# Shaping a nanobody against a DUF2288 protein

The starting design is a 126-residue nanobody that lies across a surface of helix, strand and loop on a DUF2288 domain-containing protein from Myxococcota. All structures and binding effects here are computed estimates that only experiments could confirm.

Target sequence: MRETLLASMGPIEFSDIRAHLARGAVILVDPSLDLLEVGEAVARDDKARVGTWIEKGLIGKPTLEQIEAWSKIEGPAWTSLVVQPFVLIREGVTSNEPS

Starting nanobody: DVQLVESGGGLVQAGGSLRLSCAASGFTLSDYNMYWGRQAPGKGREWVSGIFPILGHLAYASSVKGRFTISRDNAKNTLYLQMNNLKPEDTALYYCVKSPGGSLIAPEDIIKYGYWGQGTQVTVSS

Predicted starting complex, target first:
Amino acid sequence: MRETLLASMGPIEFSDIRAHLARGAVILVDPSLDLLEVGEAVARDDKARVGTWIEKGLIGKPTLEQIEAWSKIEGPAWTSLVVQPFVLIREGVTSNEPS
Amino acid sequence: DVQLVESGGGLVQAGGSLRLSCAASGFTLSDYNMYWGRQAPGKGREWVSGIFPILGHLAYASSVKGRFTISRDNAKNTLYLQMNNLKPEDTALYYCVKSPGGSLIAPEDIIKYGYWGQGTQVTVSS
């Protein structure tokens, strides 16, 4: 399971997010959370753990105001993770940059 | 022009039931985190229950879990709180609360930045 989820993780731009929003599939994840850890909990239907994150405001549905703000951003500014039928979206792109 | 109008409060004996309603206008209720909050005499505001669009999640404060049920009717744009087995400690002014525009809002920010209605009084006699 973890390897399959990890293989789906990657950068995403607004045009692709918009398609997932249209089908109601987007779960917004706070940048403080490990996207893979959240994805595993969703995939296992761990309602207690996912519910705790929802109640703390760390997972939610994007609002119209947020979507409008996102529409002004060019390029792949988010990380996605697929947990069918959902797509988890976190602000920022995971990077292993050598500097 | 967000408006939240609570109703259904009243005086009830301990062990009784009440159903609160919140008629919402100016927004689509199902697009936002919605809450019931309350303020008991001499106390600060507290959240009581929440209904979250994401994954159909419902939440309850520990003091009301098993006794209160939050629900909504999207066609009427109305939020409900069914309150059973009421206790004197439940006496409070009850409010319907809309989250601000962001879905990732910490619970303490709902107290500070949420849109609160005018409230409906619930009084539970012993």

Numbering runs sequentially along each chain, not by an antibody scheme. Of the nanobody's three binding loops, CDR1 makes polar contacts, with Asp31 paired to target Lys61 and Tyr32 to target Glu65. CDR2 spans the target's Ile27, Phe86 and the helix bearing its Ile54 and Glu55. CDR3 lies along the target from Lys56 to Thr63 and reaches its Leu28.

Each step mutates the working design, the best nanobody so far, and is compared with it.

## Step 1

Q: What happens when Pro53 in CDR2 becomes Gln?

A: Pro53 to Gln is predicted to destabilize the complex. Both residues rest against target Lys61, but the variant loses the Asp31 salt bridge to that lysine and the Tyr32 hydrogen bond to target Glu65. Proline restricts the backbone, so it may help hold neighbouring residues in place. Pro53 stays.

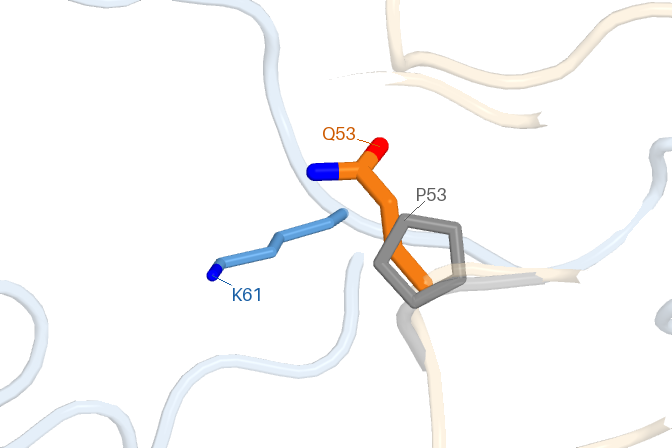
Pro53 to Gln beside target Lys61, with the old side chain in gray, the new one in orange and the target in blue. In every panel, a dashed line is a polar contact in that particular model; the discussion ignores those that don't recur across predictions.

## Step 2

Q: How does the design fare with Tyr32 to Arg in CDR1 and Phe52 to Ser in CDR2?

A: The pair comes out far behind in the prediction, with no reliable binding arrangement. Tyr32 hydrogen-bonds to target Glu65 in the working design, and Phe52 covers target Ile54 and Glu55. Arginine could in principle pair with glutamate, while serine gives up a broad nonpolar surface. Their effects cannot be separated, and neither is kept.

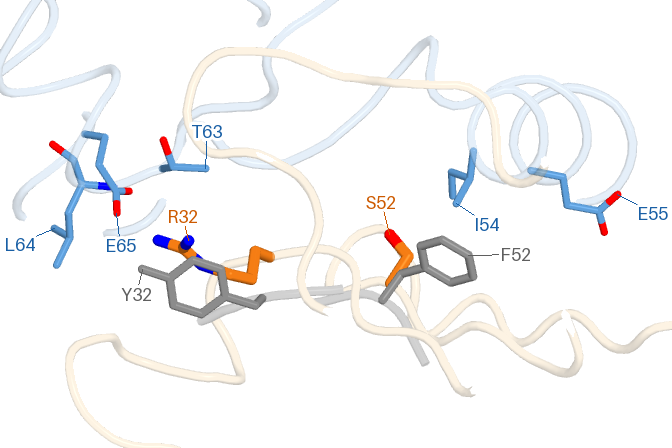
Tyr32 to Arg and Phe52 to Ser, with target Ile54, Glu55, Thr63 and Glu65.

## Step 3

Q: What follows from Asp31 to Ser in CDR1 together with Leu55 to Glu in CDR2?

A: Predicted affinity decreases sharply, and the nanobody's placement becomes uncertain. Serine cannot reproduce Asp31's salt bridge to target Lys61. Glutamate brings a charge to where Leu55 meets the hydrophobic target residues Ile27 and Phe86. Burying that charge is a plausible cost, although this step cannot divide the blame. Both mutations are dropped.

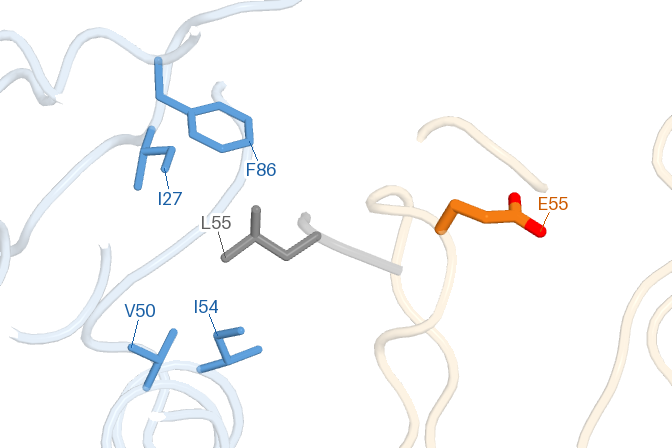
Leu55 to Glu, overlaid on the earlier design's pose, with target Ile27, Val50, Ile54 and Phe86.

## Step 4

Q: What does Ala59 to Thr do in CDR2?

A: It is expected to hurt badly, leaving no dependable model of the complex. Ala59 sits against Glu55 on the target helix. Threonine adds a branch and a hydroxyl close to the backbone, perhaps more than this spot can hold. The working design keeps alanine.

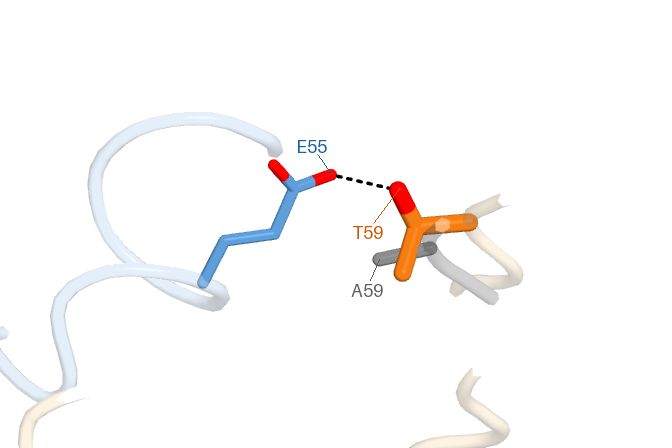
Ala59 to Thr beside target Glu55.

## Step 5

Q: How does the complex respond to Gly101 to Leu in CDR3?

A: The mutation is predicted to destabilize it severely, and no clear docking position emerges. Gly101 forms a backbone hydrogen bond with target Thr63. Glycine permits close approaches and unusual backbone angles, either of which leucine could prevent. Gly101 remains.

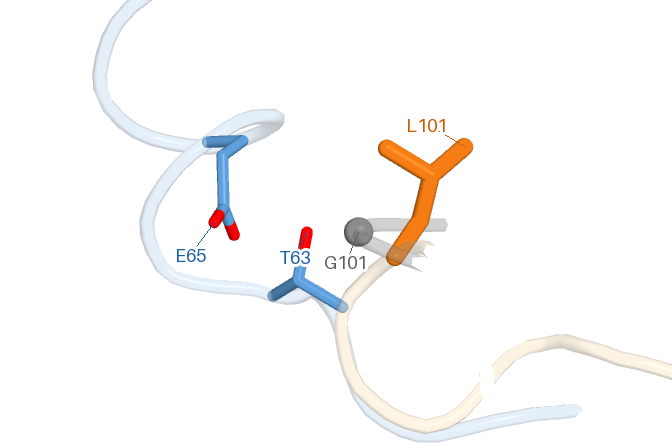
Gly101 to Leu, overlaid on the earlier design's pose, near target Thr63 and Glu65.

## Step 6

Q: What is the effect of Leu104 to Phe in CDR3?

A: Predicted affinity decreases. Leu104 nestles among target Leu28, Asp30, Gly57, Leu58 and Ile59. Phenylalanine keeps most of these, trading Asp30 for Val29, but neighbouring Ser103 loses its packing and backbone hydrogen bond with target Lys61. The rigid ring may shift the loop, and leucine is retained.

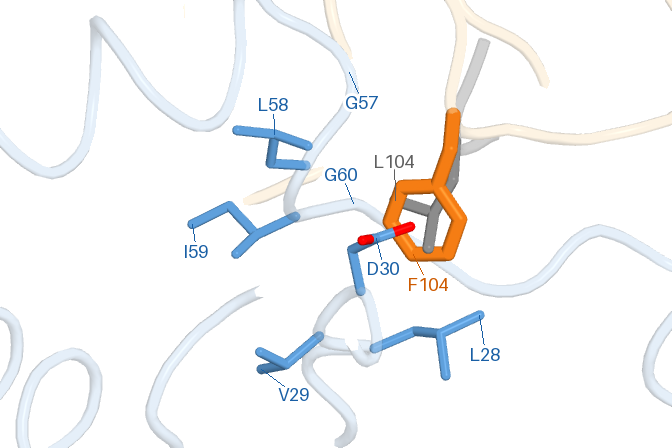
Leu104 to Phe among target Leu28, Val29, Asp30, Gly57, Leu58 and Ile59.

## Step 7

Q: How does Leu55 to Phe fare in CDR2?

A: It is predicted to stabilize the complex and joins the working design. The ring keeps leucine's contacts with target Ile27 and Phe86 and also reaches Val50, probably filling this hydrophobic patch between strand and helix more completely. The gain comes even though target Lys61 loses its salt bridge with Asp31 and its packing with Ser103, so those contacts appear dispensable.

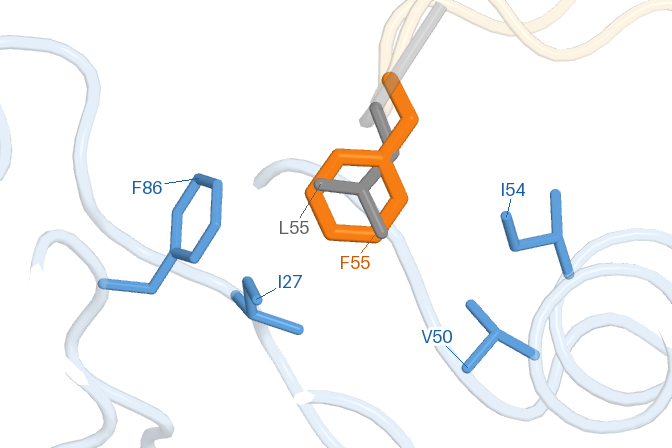
Leu55 to Phe with target Ile27, Val50, Ile54 and Phe86.

## Step 8

Q: What comes of combining Phe52 to Met and Ile54 to Leu in CDR2?

A: Predicted affinity is about unchanged. Methionine still touches the target's Ile54 but loses phenylalanine's contact with target Glu55. Leucine keeps the isoleucine's contacts with target Ile27, Ile54, Ile59 and Gly60, and adds Lys61. The mutations could both be neutral or could offset each other. The pair is not adopted.

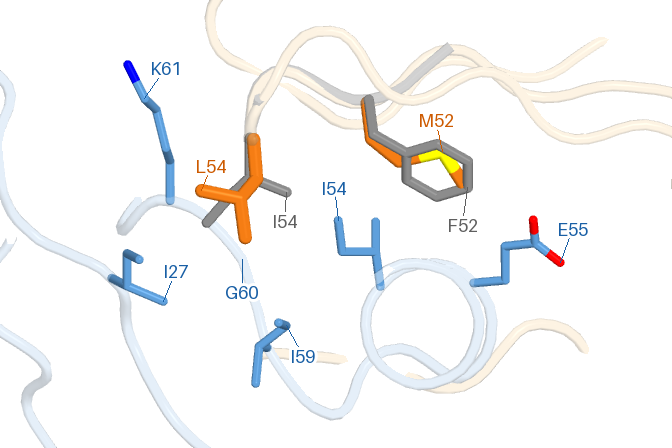
Phe52 to Met and Ile54 to Leu, with target Ile27, Ile54, Glu55, Ile59, Gly60 and Lys61.

## Step 9

Q: What happens with Ala59 to Tyr in CDR2?

A: Tyrosine comes out far behind in the prediction, without a trustworthy bound structure. Alanine's contact with target Glu55 needs only a methyl group. Since threonine and tyrosine differ so much in shape yet both fare poorly, the likeliest reading is that space here is tight. Ala59 stays.

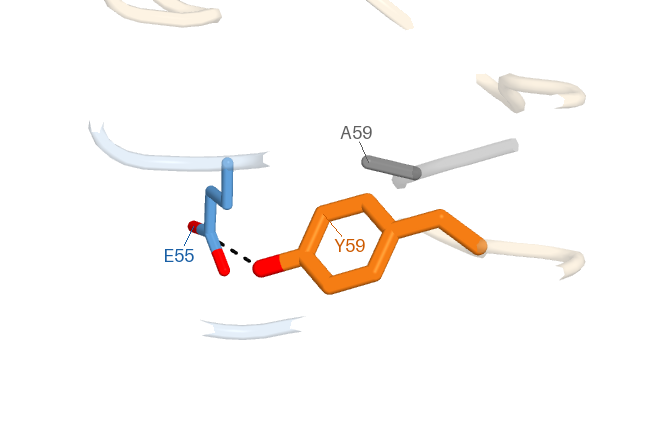
Ala59 to Tyr beside target Glu55.

## Step 10

Q: What does the nanobody's Ile54 to Asn do in CDR2?

A: It is expected to hurt greatly, and the model finds no convincing way to seat the nanobody. This position faces target Ile27, Ile54, Ile59 and Gly60. Such nonpolar surroundings would probably do little to replace the hydrogen bonds an amide makes with water. Asparagine is not kept.

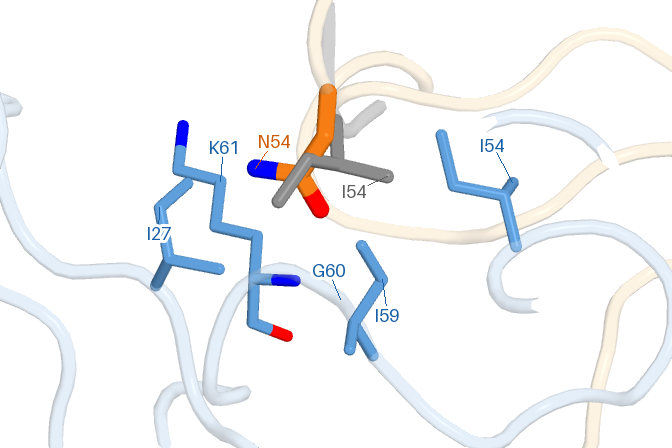
Nanobody Ile54 to Asn among target Ile27, Ile54, Ile59, Gly60 and Lys61.

## Step 11

Q: How does Tyr32 to Phe in CDR1 compare?

A: Predicted affinity decreases. Tyr32 leans on target Thr63 and hydrogen-bonds to Glu65, whereas phenylalanine makes no lasting contact with the target. The two differ only by a hydroxyl, which suggests that the hydrogen bond anchors the ring. Tyrosine is retained.

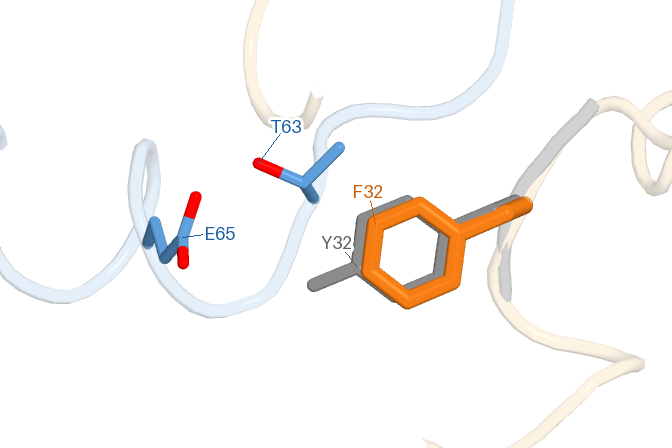
Tyr32 to Phe near target Thr63 and Glu65.

## Step 12

Q: What does the nanobody's Ile54 to Leu do on its own?

A: It comes out ahead in the prediction and enters the working design. Leucine holds the contacts with target Ile27, Ile54, Ile59 and Gly60 and extends to Lys61. It is as large as isoleucine but branches farther from the backbone, which seems to suit this pocket. The result also implies that Phe52 to Met cancelled this benefit in step 8.

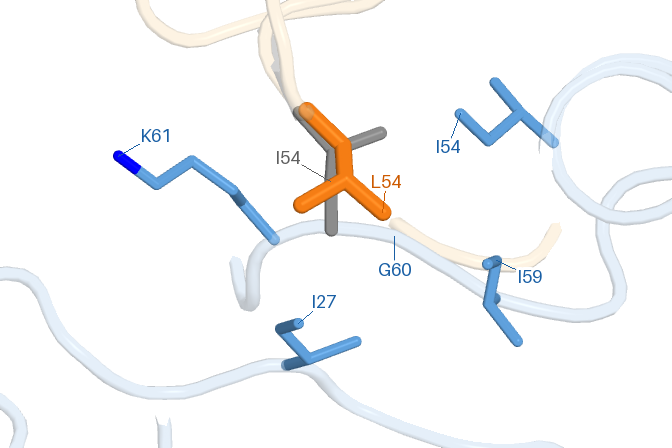
Nanobody Ile54 to Leu among target Ile27, Ile54, Ile59, Gly60 and Lys61.

## Step 13

Q: What if Leu54 in CDR2 now becomes Val?

A: Leu54 to Val is predicted to destabilize the complex. The shorter side chain still meets target Ile27, Ile54 and Gly60 but loses Ile59 and Lys61. Nanobody Phe55 picks up target Val42, apparently without making up the difference. The pocket seems to need reach as well as hydrophobicity, and leucine stays.

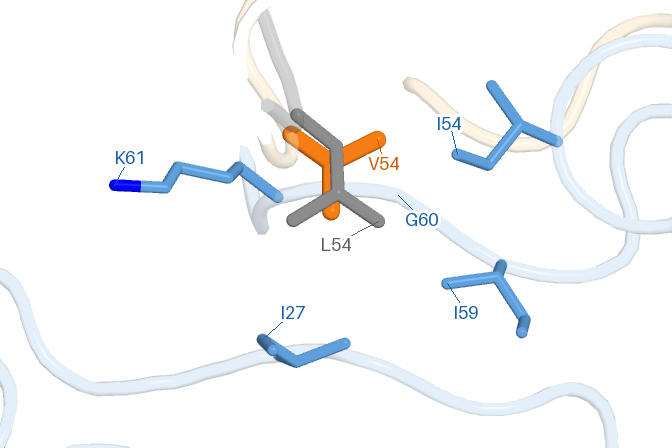
Leu54 to Val among target Ile27, Ile54, Ile59, Gly60 and Lys61.

## Step 14

Q: How does Leu104 to Trp fare in CDR3?

A: It is expected to hurt. Tryptophan keeps target Leu28, Gly57, Leu58 and Ile59 and exchanges Asp30 for Gly60, a shift that does not itself explain the outcome. Taken with step 6, it suggests that the site fits a flexible aliphatic side chain better than an aromatic ring. Leu104 remains.

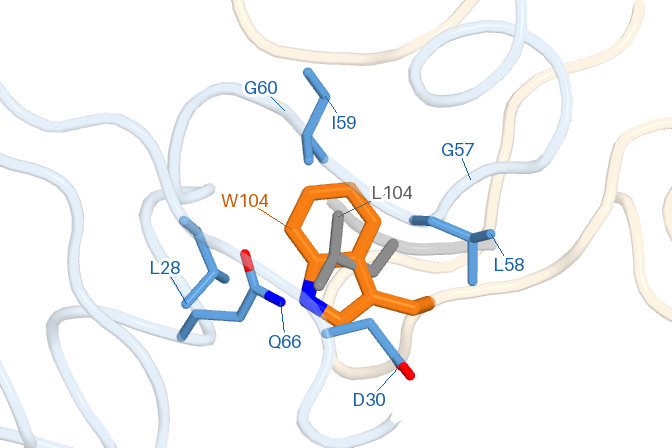
Leu104 to Trp with target Leu28, Asp30, Gly57, Leu58, Ile59 and Gly60.

## Step 15

Q: What results from Gly56 to Asp in CDR2 with Pro107 to Val in CDR3?

A: Predicted affinity increases, and both join the working design. Neither glycine nor aspartate at nanobody position 56 touches the target consistently. Pro107 lies against target Glu55 and Lys56; valine keeps Glu55 and adds a backbone-to-backbone hydrogen bond with it. Nanobody Ala106 now meets target Lys56, while Leu104 gains target Gly60 and loses Asp30 and Leu58.

Unlike proline, valine has a backbone NH to donate, which could explain the gain. Neither mutation is tested alone, however, so the credit belongs to the pair.

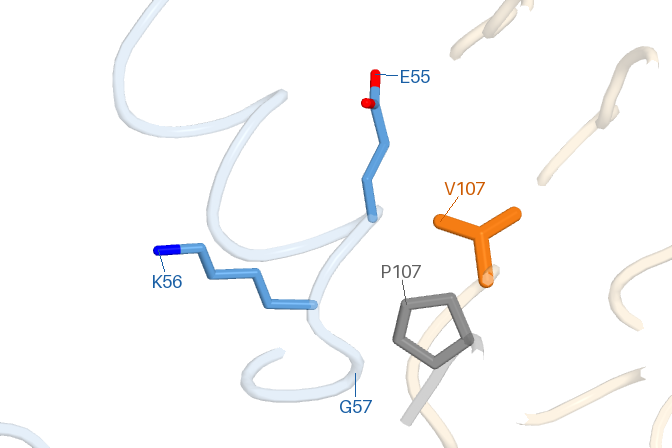
Pro107 to Val with target Glu55, Lys56 and Gly57.

## Step 16

Q: What is the effect of His57 to Tyr in CDR2?

A: The two come out about level in the prediction. Each lies along target Gly51, Ile54 and Glu55 and hydrogen-bonds to Glu55, although the variant loses the contact between Phe52 and that glutamate. Either polar ring seems able to do the job, and histidine stays.

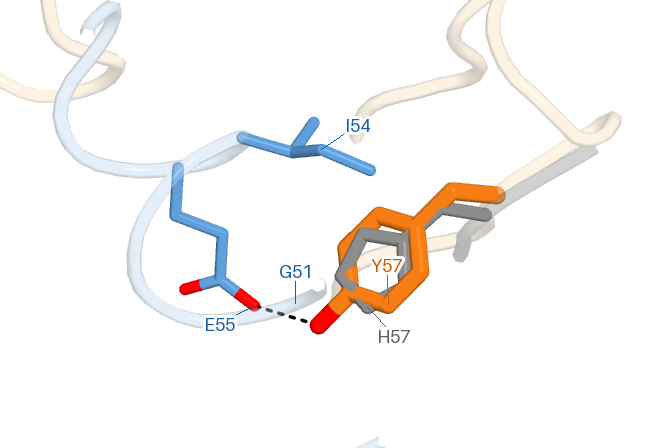
His57 to Tyr along target Gly51, Ile54 and Glu55.

## The final design

The best design is the one from step 15, carrying Ile54 to Leu, Leu55 to Phe, Gly56 to Asp and Pro107 to Val. It comes out far ahead of the start in the prediction, and its interface is modelled with confidence.

Final nanobody: DVQLVESGGGLVQAGGSLRLSCAASGFTLSDYNMYWGRQAPGKGREWVSGIFPLFDHLAYASSVKGRFTISRDNAKNTLYLQMNNLKPEDTALYYCVKSPGGSLIAVEDIIKYGYWGQGTQVTVSS

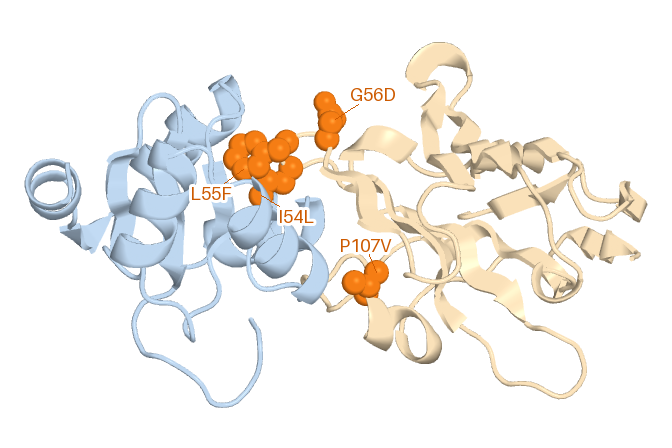
The whole final complex, with the target in pale blue, the nanobody in pale orange and the side chains that differ from the start as orange spheres.

## What this target wants

The predictions favor a closely fitted hydrophobic centre. Nanobody Leu54 fills the pocket lined by target Ile27, Ile54 and Ile59, Phe55 covers target Ile27, Val50 and Phe86, and Leu104 fits between target Leu28 and the loop around Ile59. Along the target helix, they favor nanobody Phe52 and a hydrogen-bonding ring, His or Tyr, at position 57.

At the edges, the predictions favor the Tyr32 hydroxyl for target Glu65 and backbone hydrogen bonds from Gly101 to target Thr63 and Val107 to target Glu55, with Val107 supported only alongside Asp56. Pro53 is worth keeping, while the Asp31 salt bridge appears optional.

They argue against a polar or shorter side chain at nanobody position 54, aromatic rings at 104 and added bulk at 59 or 101. A charge at 55 is also suspect, though it is tested only in combination.